# Tuning an antibody against an SMI1/KNR4 family protein

The target is a bacterial protein of the SMI1/KNR4 family. Its binding site combines acidic loops with hydrophobic side chains from strands and a short helix.

Target sequence: MRNLIQELNDLKSADTLSSDEELNSPQLFPPLSESQVKEAEHELGFQLTDTLRRIFTGVANGGFGPQYGLLGLKGGMRNEDGKDVVGQYLSYRQPDPDDEFWQWPEALLPLGQLGCAMYLCVDCSTPQGPVTWFEPNSRSDIDTPWDDAFIPFADSTEEWLFSWIDGDDLFDRHVNDG

Starting antibody Fv: VH: EVQLVESGGGLIQPGGSLRLSCVVSGFKRSPFMLSWIRQAPGKGLEWVSVIIGNSYKLYADSVKGRFTISRDSSQNTLYLQMNSLRAEDTAVYYCARLNKEKDAWGQGTLVTVSS VL: DIQMTQSPSPLSASVGDRVTITCQASQDIRKHLNWYQQKPGKAPKLLIHDATTLQAGVPSRFSGSGSGTDFTFTISSLQPEDIATYYCQQDYLIPLTFGGGTKVEIK

Folding the sequences together gives this model.
Amino acid sequence: MRNLIQELNDLKSADTLSSDEELNSPQLFPPLSESQVKEAEHELGFQLTDTLRRIFTGVANGGFGPQYGLLGLKGGMRNEDGKDVVGQYLSYRQPDPDDEFWQWPEALLPLGQLGCAMYLCVDCSTPQGPVTWFEPNSRSDIDTPWDDAFIPFADSTEEWLFSWIDGDDLFDRHVNDG
Amino acid sequence: EVQLVESGGGLIQPGGSLRLSCVVSGFKRSPFMLSWIRQAPGKGLEWVSVIIGNSYKLYADSVKGRFTISRDSSQNTLYLQMNSLRAEDTAVYYCARLNKEKDAWGQGTLVTVSS
Amino acid sequence: DIQMTQSPSPLSASVGDRVTITCQASQDIRKHLNWYQQKPGKAPKLLIHDATTLQAGVPSRFSGSGSGTDFTFTISSLQPEDIATYYCQQDYLIPLTFGGGTKVEIK
């Protein structure tokens, strides 16, 4: 019934599409071509979900969304370390020689910037793109697996972004129901 | 243009309770993350608590189990419920949006715990 | 929790002096280190974020450097209005934590 891409473009046309935590010079990044998205998928080693592909080609290359906004692909929004979403994913996929338990899940894209080393991540191995909250402080001890740092957040990317558009607090659902 | 205004401080005896409020204004959406930071007289800054969204809450060990952070349903007022107060809780309490370019602090409200 | 250790504390200097304050984190926090200035009776004011980036309107005599665990805050030429206590603060991981502070006084 609802069309996420249409609602995001309605916000864009009204000049109200931005991140929640506005930066000093917040701006949207131009949408990408299909070939630019395919280039990013080649670097990642997996395909983006249809929803993410439509966002990057039809709305913007990051710079809007919850908290500090979505990271972009090449040429788009970058995090505080200067990495786009491809760079951040590939960095997390590197083994940590000082932590044998560090193993970033395959095809889990660290897309939404929460700050404090936290991300809302999209699982691109599933067509709906379920969203996982990466919260590194939820890990109970350095000698344990990282499983507790990955908190289920939303059943799909569309649920996540519609909730953001509607002003709903999905964090409330996960904490109060736990 | 974001403004934070604390209130609710005062003199209280040990074991008492007090609720601090912080009214946040001047933003388009409620800040995602809001914190309480305190400063004992003549001492440094000590983080006390943070709320992320409406429900994810963390506390310093020194206040855990005694203090509760919350927001009202409009998310424009932040609260700190302080129970079982001790002399070492005496401090100026700040609410803050700890955000790079948009960092903002209130002016603080003094809580004095003394018999 | 990430512990932040500042030195020196306190510090006395003359107007015009170069002032250097250091901050050490108990673990790698990359560049997620901020510097605050606090004058008596006032709320802290953010001067520098992400180790090196000056806030808008902050004079160029203030600078920051470092990454990982070791960070430095510098006032190139101390002015009378710079008398304050300075705090480092990390925002790499929650809980956000502060250094113990460095009170800068005029000698």
């Amino acid at each position: 019934m609802r069309n996420l891409i249409q609602e995001l473009n309605d916000l864009k046309s009204a000049d109200t599409l931005s991140s929640d935590e506005e930066l000093n010079s917040p701006q949207l990044f131009p949408p990408l071509s299909e070939s630019q998205v395919k280039e990013a998928e080649h670097e990642l080693g997996f395909q983006l979900t249809d929803t993410l592909r439509r966002i990057f080609t039809g709305v913007a290359n990051g710079g809007f969304g919850p908290q500090y906004g979505l990271l972009g692909l090449k040429g788009g929004m970058r995090n505080e370390d200067g990495k786009d979403v491809v760079g951040q994913y590939l960095s997390y996929r590197q083994p940590d020689p000082d932590d044998e338990f560090w193993q970033w899940p395959e095809a889990l894209l660290p897309l939404g910037q929460l700050g404090c080393a936290m991300y809302l991540c999209v699982d691109c191995s599933t067509p709906q793109g379920p969203v996982t909250w990466f919260e590194p402080n939820s890990r109970s001890d350095i000698d344990t697996p990282w499983d507790d740092a990955f908190i289920p957040f939303a059943d799909s990317t569309e649920e996540w972004l519609f909730s953001w558009i509607d002003g709903d607090d999905l964090f409330d659902r996960h904490v109060n129901d736990g | 243009e974001v403004q934070l205004v604390e209130s609710g401080g005062g003199l209280i005896q040990p074991g008492g309770s007090l609720r601090l409020s912080c009214v946040v204004s001047g933003f388009k959406r409620s800040p995602f993350m809001l914190s309480w930071i305190r400063q004992a007289p003549g001492k440094g800054l000590e983080w006390v608590s943070v709320i992320i969204g409406n429900s994810y809450k963390l506390y310093a060990d020194s206040v855990k189990g005694r203090f509760t952070i919350s927001r009202d349903s409009s998310q424009n007022t932040l609260y700190l419920q302080m129970n079982s107060l001790r002399a070492e809780d005496t401090a100026v309490y700040y609410c803050a949006r700890l955000n790079k370019e948009k960092d903002a602090w209130g002016q603080g409200t003094l809580v004095t715990v003394s018999s | 929790d990430i512990q932040m250790t500042q030195s020196p504390s306190p510090l006395s200097a003359s107007v015009g002096d170069r002032v250097t304050i250091t901050c050490q984190a108990s673990q790698d926090i990359r560049k997620h280190l901020n510097w605050y200035q606090q004058k008596p009776g006032k709320a802290p004011k953010l001067l520098i974020h992400d180790a090196t980036t000056l806030q808008a309107g902050v004079p160029s005599r203030f600078s920051g450097s470092g990454s990982g665990t070791d960070f430095t805050f510098t006032i190139s030429s101390l002015q009378p209005e710079d008398i304050a206590t300075y705090y480092c603060q990390q925002d790499y991981l929650i809980p956000l934590t502060f250094g113990g502070g460095t009170k800068v006084e005029i000698k």

Residues are numbered sequentially along each chain, rather than by an antibody scheme. All structures and binding outcomes here are computed, not measured.

## The acidic rim

Problem: How does light-chain arginine 30 to serine fare against the starting design, our current lead?

Solution: It is predicted to fare worse. In CDR-L1, the arginine forms a salt bridge with target Asp81. Serine lacks both the charge and the reach, which may explain why the variant has no reliable pose.

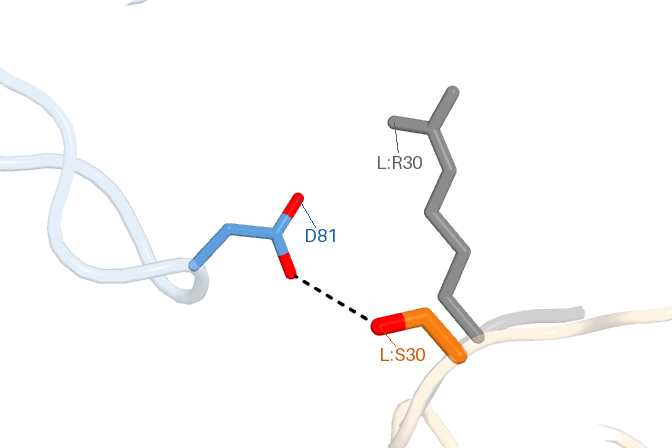
Light-chain arginine 30 to serine near target Asp81, with the old side chain gray, the new one orange and target residues blue. Throughout, dashed lines are the polar contacts of just the one model drawn; some don't hold up in repeat predictions, and the text doesn't count them.

Problem: Is heavy-chain lysine 100 to arginine worse at binding than the current lead?

Solution: No, it is predicted to be better, and becomes the current lead. This CDR-H3 position keeps its salt bridge and packing with target Glu80 and now also touches target Tyr68. Arginine's broad, flat tip plausibly suits the aromatic neighbor, although heavy-chain Asn54 loses a backbone hydrogen bond to target Asp169.

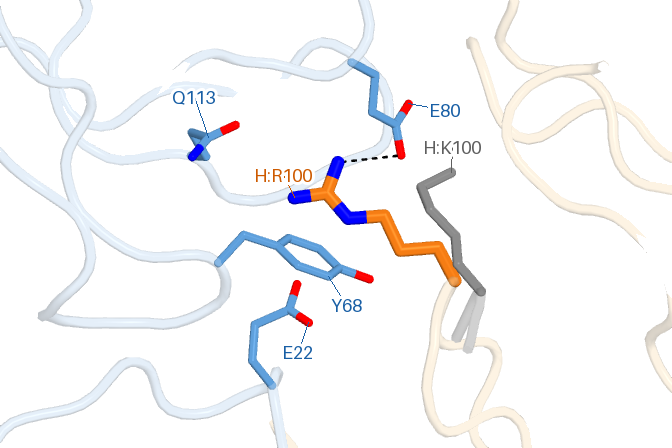
Heavy-chain lysine 100 to arginine, with target Glu22, Tyr68, Glu80 and Gln113.

Problem: Up, down or flat: how does heavy-chain arginine 29 to aspartate affect binding?

Solution: Sharply down, in the prediction. This CDR-H1 arginine rests against target Asp20 and forms a salt bridge with it. Reversing the charge probably turns attraction into repulsion, and no dependable pose emerges.

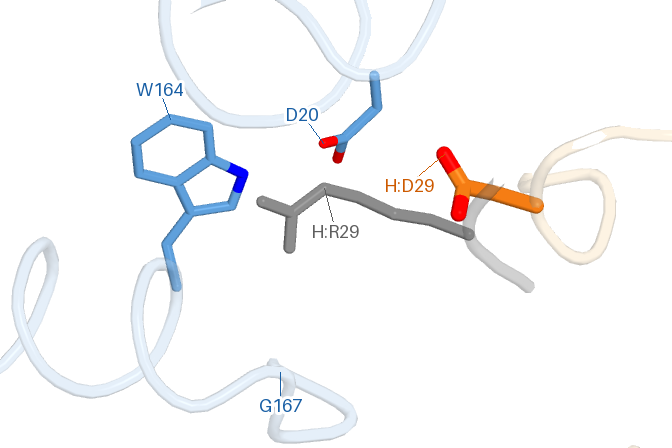
Heavy-chain arginine 29 to aspartate, with target Asp20, Trp164 and Gly167.

## CDR-H2 and its neighboring loops

Problem: Tighter or looser after heavy-chain tyrosine 59 to serine, heavy-chain lysine 102 to arginine and light-chain leucine 93 to lysine?

Solution: Much looser, as modelled. In the current lead, Tyr59 (CDR-H2) lies against target Gly178, Leu93 (CDR-L3) meets target Pro136, and Lys102 (CDR-H3) only grazes target Leu23 and Asn24. Lost nonpolar packing could matter, but the pose is uncertain and no substitution can be singled out.

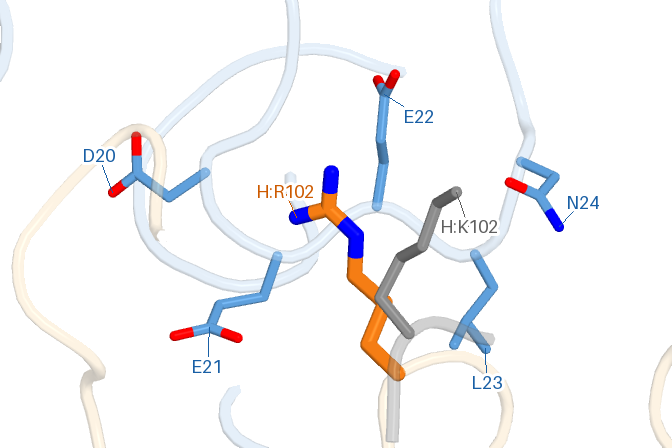
Heavy-chain lysine 102 to arginine, with target Asp20 through Asn24.

Problem: Does heavy-chain tyrosine 56 to leucine push affinity up or down?

Solution: Predicted affinity goes far down. This CDR-H2 tyrosine packs against target Trp133, Glu135 and Asn176 and hydrogen-bonds to Glu135 and Ser138. Leucine gives no reliable pose, suggesting that hydrophobicity alone cannot replace the ring and hydroxyl.

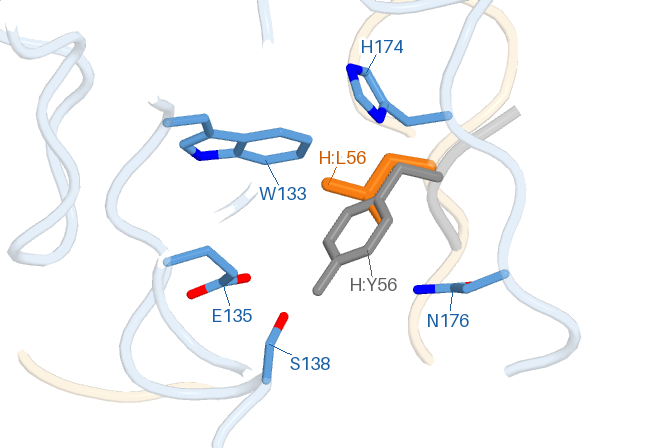
Heavy-chain tyrosine 56 to leucine, laid onto the earlier design's pose, with target Trp133, Glu135, Ser138, His174 and Asn176.

Problem: How does a trial combining heavy-chain serine 55 to isoleucine, heavy-chain tyrosine 59 to glutamine and light-chain histidine 32 to asparagine fare?

Solution: It is predicted to fare far worse. In the current lead, Ser55 and Tyr59 touch target Val175 and Gly178 respectively, while His32 (CDR-L1) packs against and hydrogen-bonds to target Glu80. Added bulk or the missing rings might be responsible, but without a trustworthy pose the cause stays open.

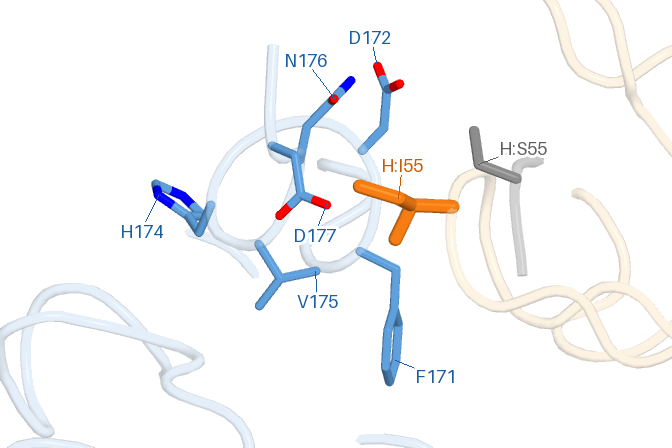
Heavy-chain serine 55 to isoleucine, with target Phe171, Asp172 and His174 through Asp177.

## Around target Asp169 and Asp172

Problem: Is heavy-chain serine 30 to arginine worse at binding than the current lead?

Solution: No, it is predicted to be better, and is carried forward. The CDR-H1 serine has no consistent target contact, whereas arginine forms salt bridges with target Asp169 and Asp172, a likely source of the gain. Packing also grows elsewhere, including between heavy-chain Phe32 and target Met118.

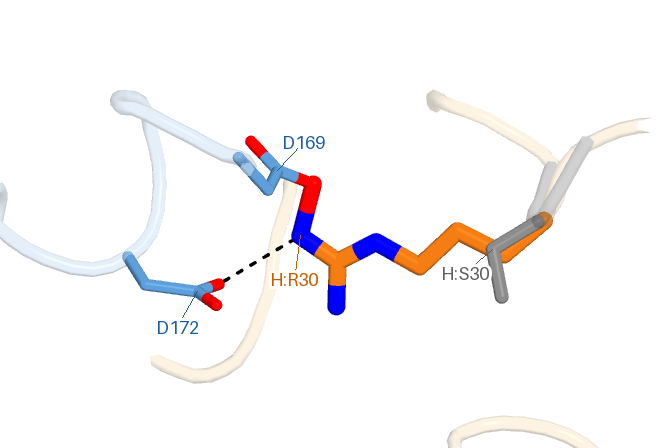
Heavy-chain serine 30 to arginine, with target Asp169 and Asp172.

Problem: Up, down or flat for heavy-chain serine 55 to aspartate?

Solution: About flat in the model, so the current lead stays. Serine sits against target Val175, while aspartate only brushes Asp172, Val175 and Asp177, and the neighboring heavy-chain Tyr56 and Lys57 lose contacts with target Asn176. Perhaps the new charge is exposed enough to water to be tolerated.

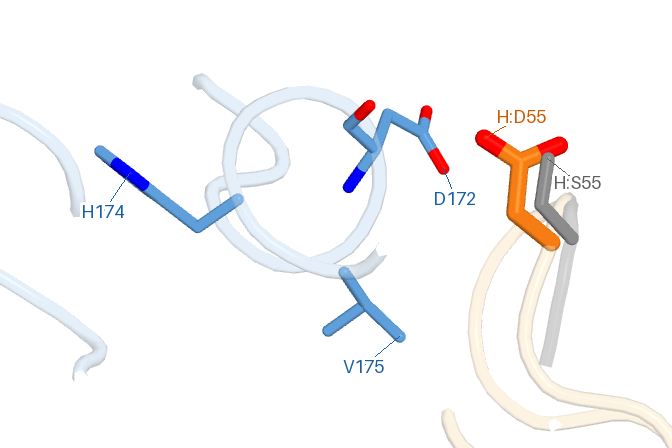
Heavy-chain serine 55 to aspartate, with target Asp172, His174 and Val175.

Problem: Tighter or looser after heavy-chain arginine 30 to methionine?

Solution: Much looser, by prediction. Methionine is long but uncharged, and makes no lasting contact in place of the salt bridges to target Asp169 and Asp172. Heavy-chain Arg29 also stops packing against target Asp20. New backbone hydrogen bonds from CDR-H2 to target Asn176 and Gly178 apparently cannot compensate.

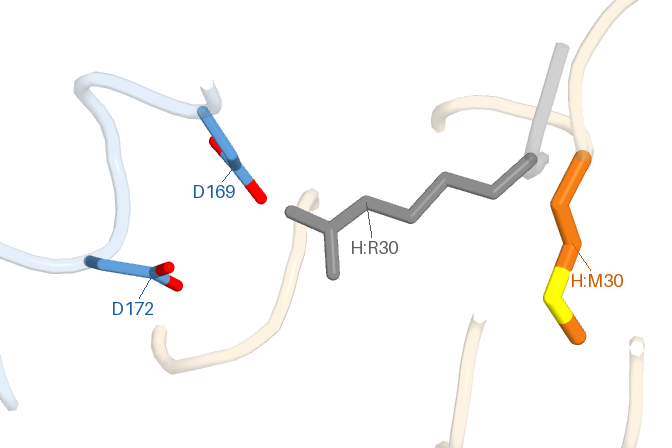
Heavy-chain arginine 30 to methionine, with target Asp169 and Asp172.

## Across the heavy-chain and light-chain loops

Problem: Do heavy-chain tyrosine 56 to glutamine, arginine 97 to histidine and arginine 100 to asparagine together push affinity up or down?

Solution: Far down, in the prediction, with no credible pose. The trial removes the ring against target Trp133 and the arginines that bridge from CDR-H3 to target Glu21 and Glu80. The loss fits the earlier result at position 56, but the effects cannot be separated.

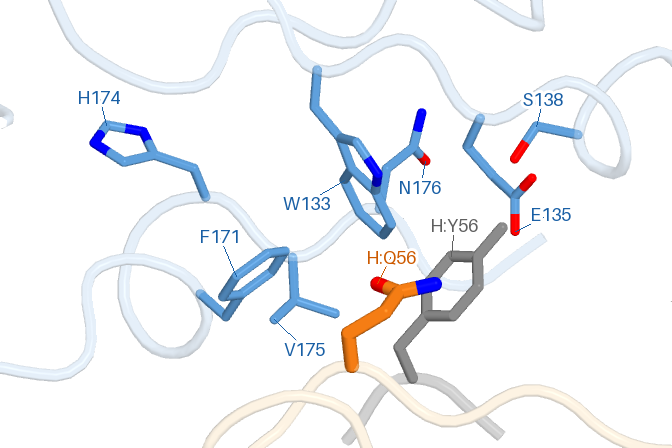
Heavy-chain tyrosine 56 to glutamine, with target Trp133, Glu135, Ser138, Phe171 and His174 through Asn176.

Problem: How does heavy-chain asparagine 54 to tyrosine fare alongside light-chain arginine 30 to isoleucine and leucine 93 to methionine?

Solution: It is predicted to fare far worse. Each new side chain adds packing: Tyr54 with target Asp169, Ile30 with Asp81 and Met93 with Asn137. However, position 54 loses its backbone hydrogen bond to target Asp172, and heavy-chain Arg30 loses its salt bridges. Covering carboxylates while removing their polar partners may be costly.

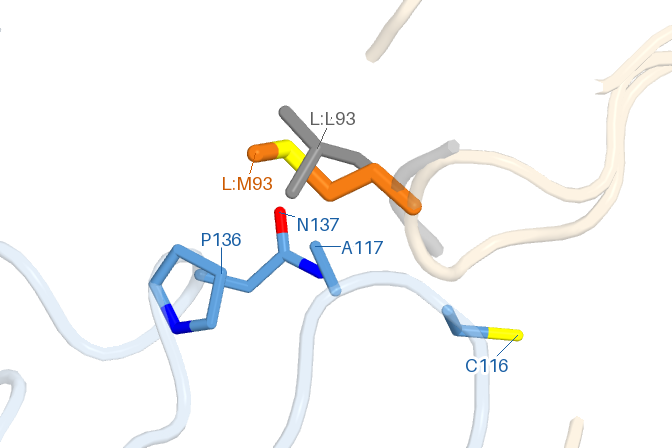
Light-chain leucine 93 to methionine, with target Cys116, Ala117, Pro136 and Asn137.

Problem: Is light-chain isoleucine 94 to proline worse at binding than the current lead?

Solution: Yes, it is predicted to be far worse. This CDR-L3 isoleucine packs against target Cys116 and Asn137, and its backbone hydrogen-bonds to Asn137. Proline has no backbone NH and restricts loop shape, either of which could explain why no reliable pose is found.

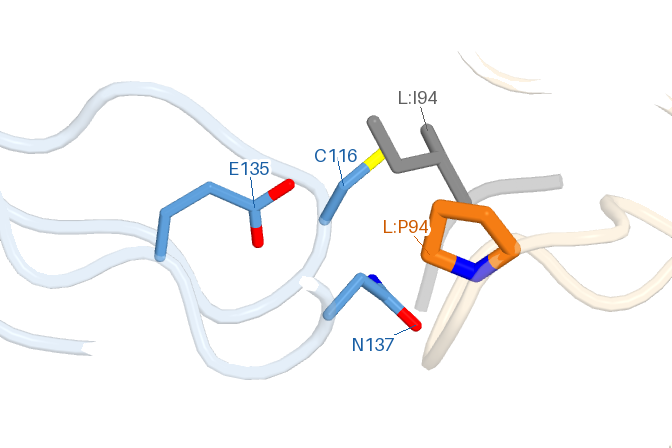
Light-chain isoleucine 94 to proline, with target Cys116, Glu135 and Asn137.

## CDR-H3 and its surroundings

Problem: Up, down or flat for heavy-chain arginine 100 to tyrosine, heavy-chain lysine 102 to leucine and light-chain aspartate 50 to asparagine?

Solution: Up, as modelled, and all three enter the current lead. Tyr100 gives up the salt bridge to target Glu80 and a hydrogen bond to Gln113, but keeps packing against Tyr68 and Glu80 and adds Leu23 and Gly115. Leu102 loses lysine's contact with target Glu22. Asn50 (CDR-L2) removes a negative charge beside target Glu80. Broader packing and reduced repulsion may both contribute.

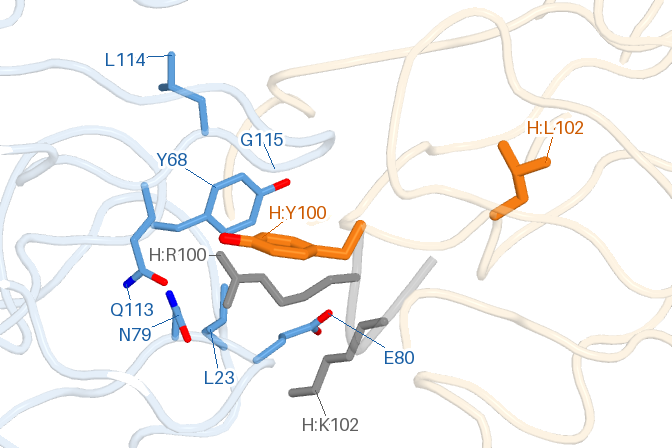
Heavy-chain arginine 100 to tyrosine and lysine 102 to leucine, with target Leu23, Tyr68, Asn79, Glu80 and Gln113 through Gly115.

Problem: Tighter or looser after heavy-chain arginine 30 to histidine, glycine 53 to valine and tyrosine 100 to proline?

Solution: Tighter, by prediction, so all three are kept. His30 loses the salt bridge to target Asp169, but where Gly53 (CDR-H2) merely skims that residue, valine packs against target Asp169, Phe171 and Asp172. Pro100 retains target Tyr68 and Gly115 while releasing Leu23 and Glu80. Heavy-chain Asn54 regains its backbone hydrogen bond to target Asp172, and Arg97 its salt bridge to Glu21. These gains may offset the losses, though no substitution is tested alone.

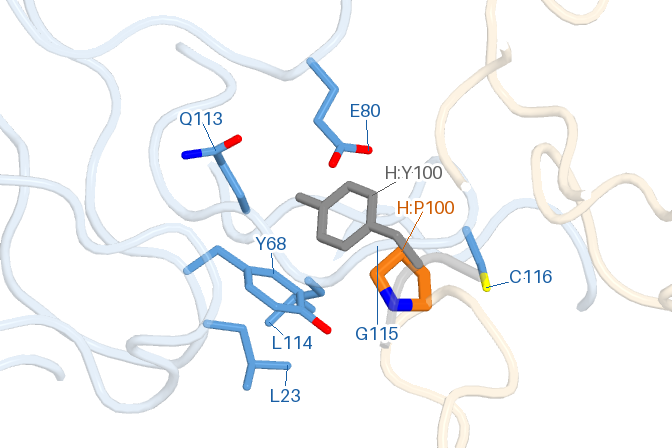
Heavy-chain tyrosine 100 to proline, with target Leu23, Tyr68, Glu80 and Gln113 through Cys116.

## What this target wants

That variant is the best overall, predicted to bind far better than the start, with a confidently modelled interface. It carries heavy-chain His30, Val53, Pro100 and Leu102, plus light-chain Asn50.

Final design: VH: EVQLVESGGGLIQPGGSLRLSCVVSGFKRHPFMLSWIRQAPGKGLEWVSVIIVNSYKLYADSVKGRFTISRDSSQNTLYLQMNSLRAEDTAVYYCARLNPELDAWGQGTLVTVSS VL: DIQMTQSPSPLSASVGDRVTITCQASQDIRKHLNWYQQKPGKAPKLLIHNATTLQAGVPSRFSGSGSGTDFTFTISSLQPEDIATYYCQQDYLIPLTFGGGTKVEIK

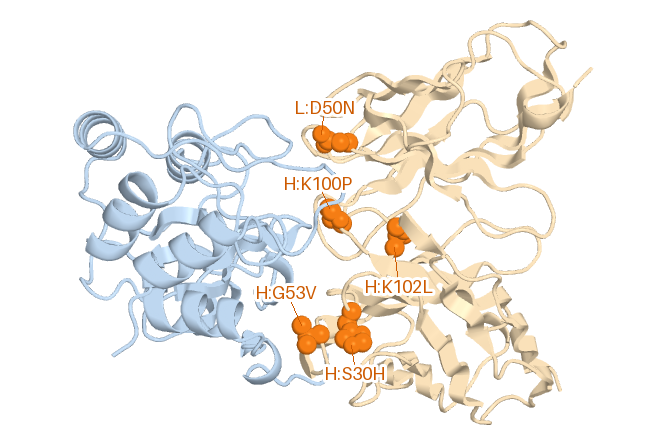
The final complex, with the target pale blue, the binder pale orange and side chains that differ from the start as orange spheres.

The predictions favor keeping heavy-chain Arg29 opposite target Asp20, light-chain Arg30 near Asp81, heavy-chain Tyr56 against Trp133 and Glu135, and light-chain Ile94 against Cys116 and Asn137. Heavy-chain Arg97 also pairs with target Glu21, while heavy-chain Phe32 and Ile52 supply hydrophobic contacts around target Phe171.

Elsewhere they allow a choice. Heavy-chain position 100 touches target Tyr68 in each improved design, as arginine, tyrosine or proline. Target Asp169 and Asp172 can be met by arginine at heavy-chain 30 or, in the final combination, valine at 53. A neutral light-chain residue 50 appears to suit target Glu80.

The predictions argue against an acid at heavy-chain 29, methionine replacing heavy-chain Arg30, loss of the tyrosine at heavy-chain 56, proline at light-chain 94, and extra packing that comes at the expense of salt bridges and hydrogen bonds together.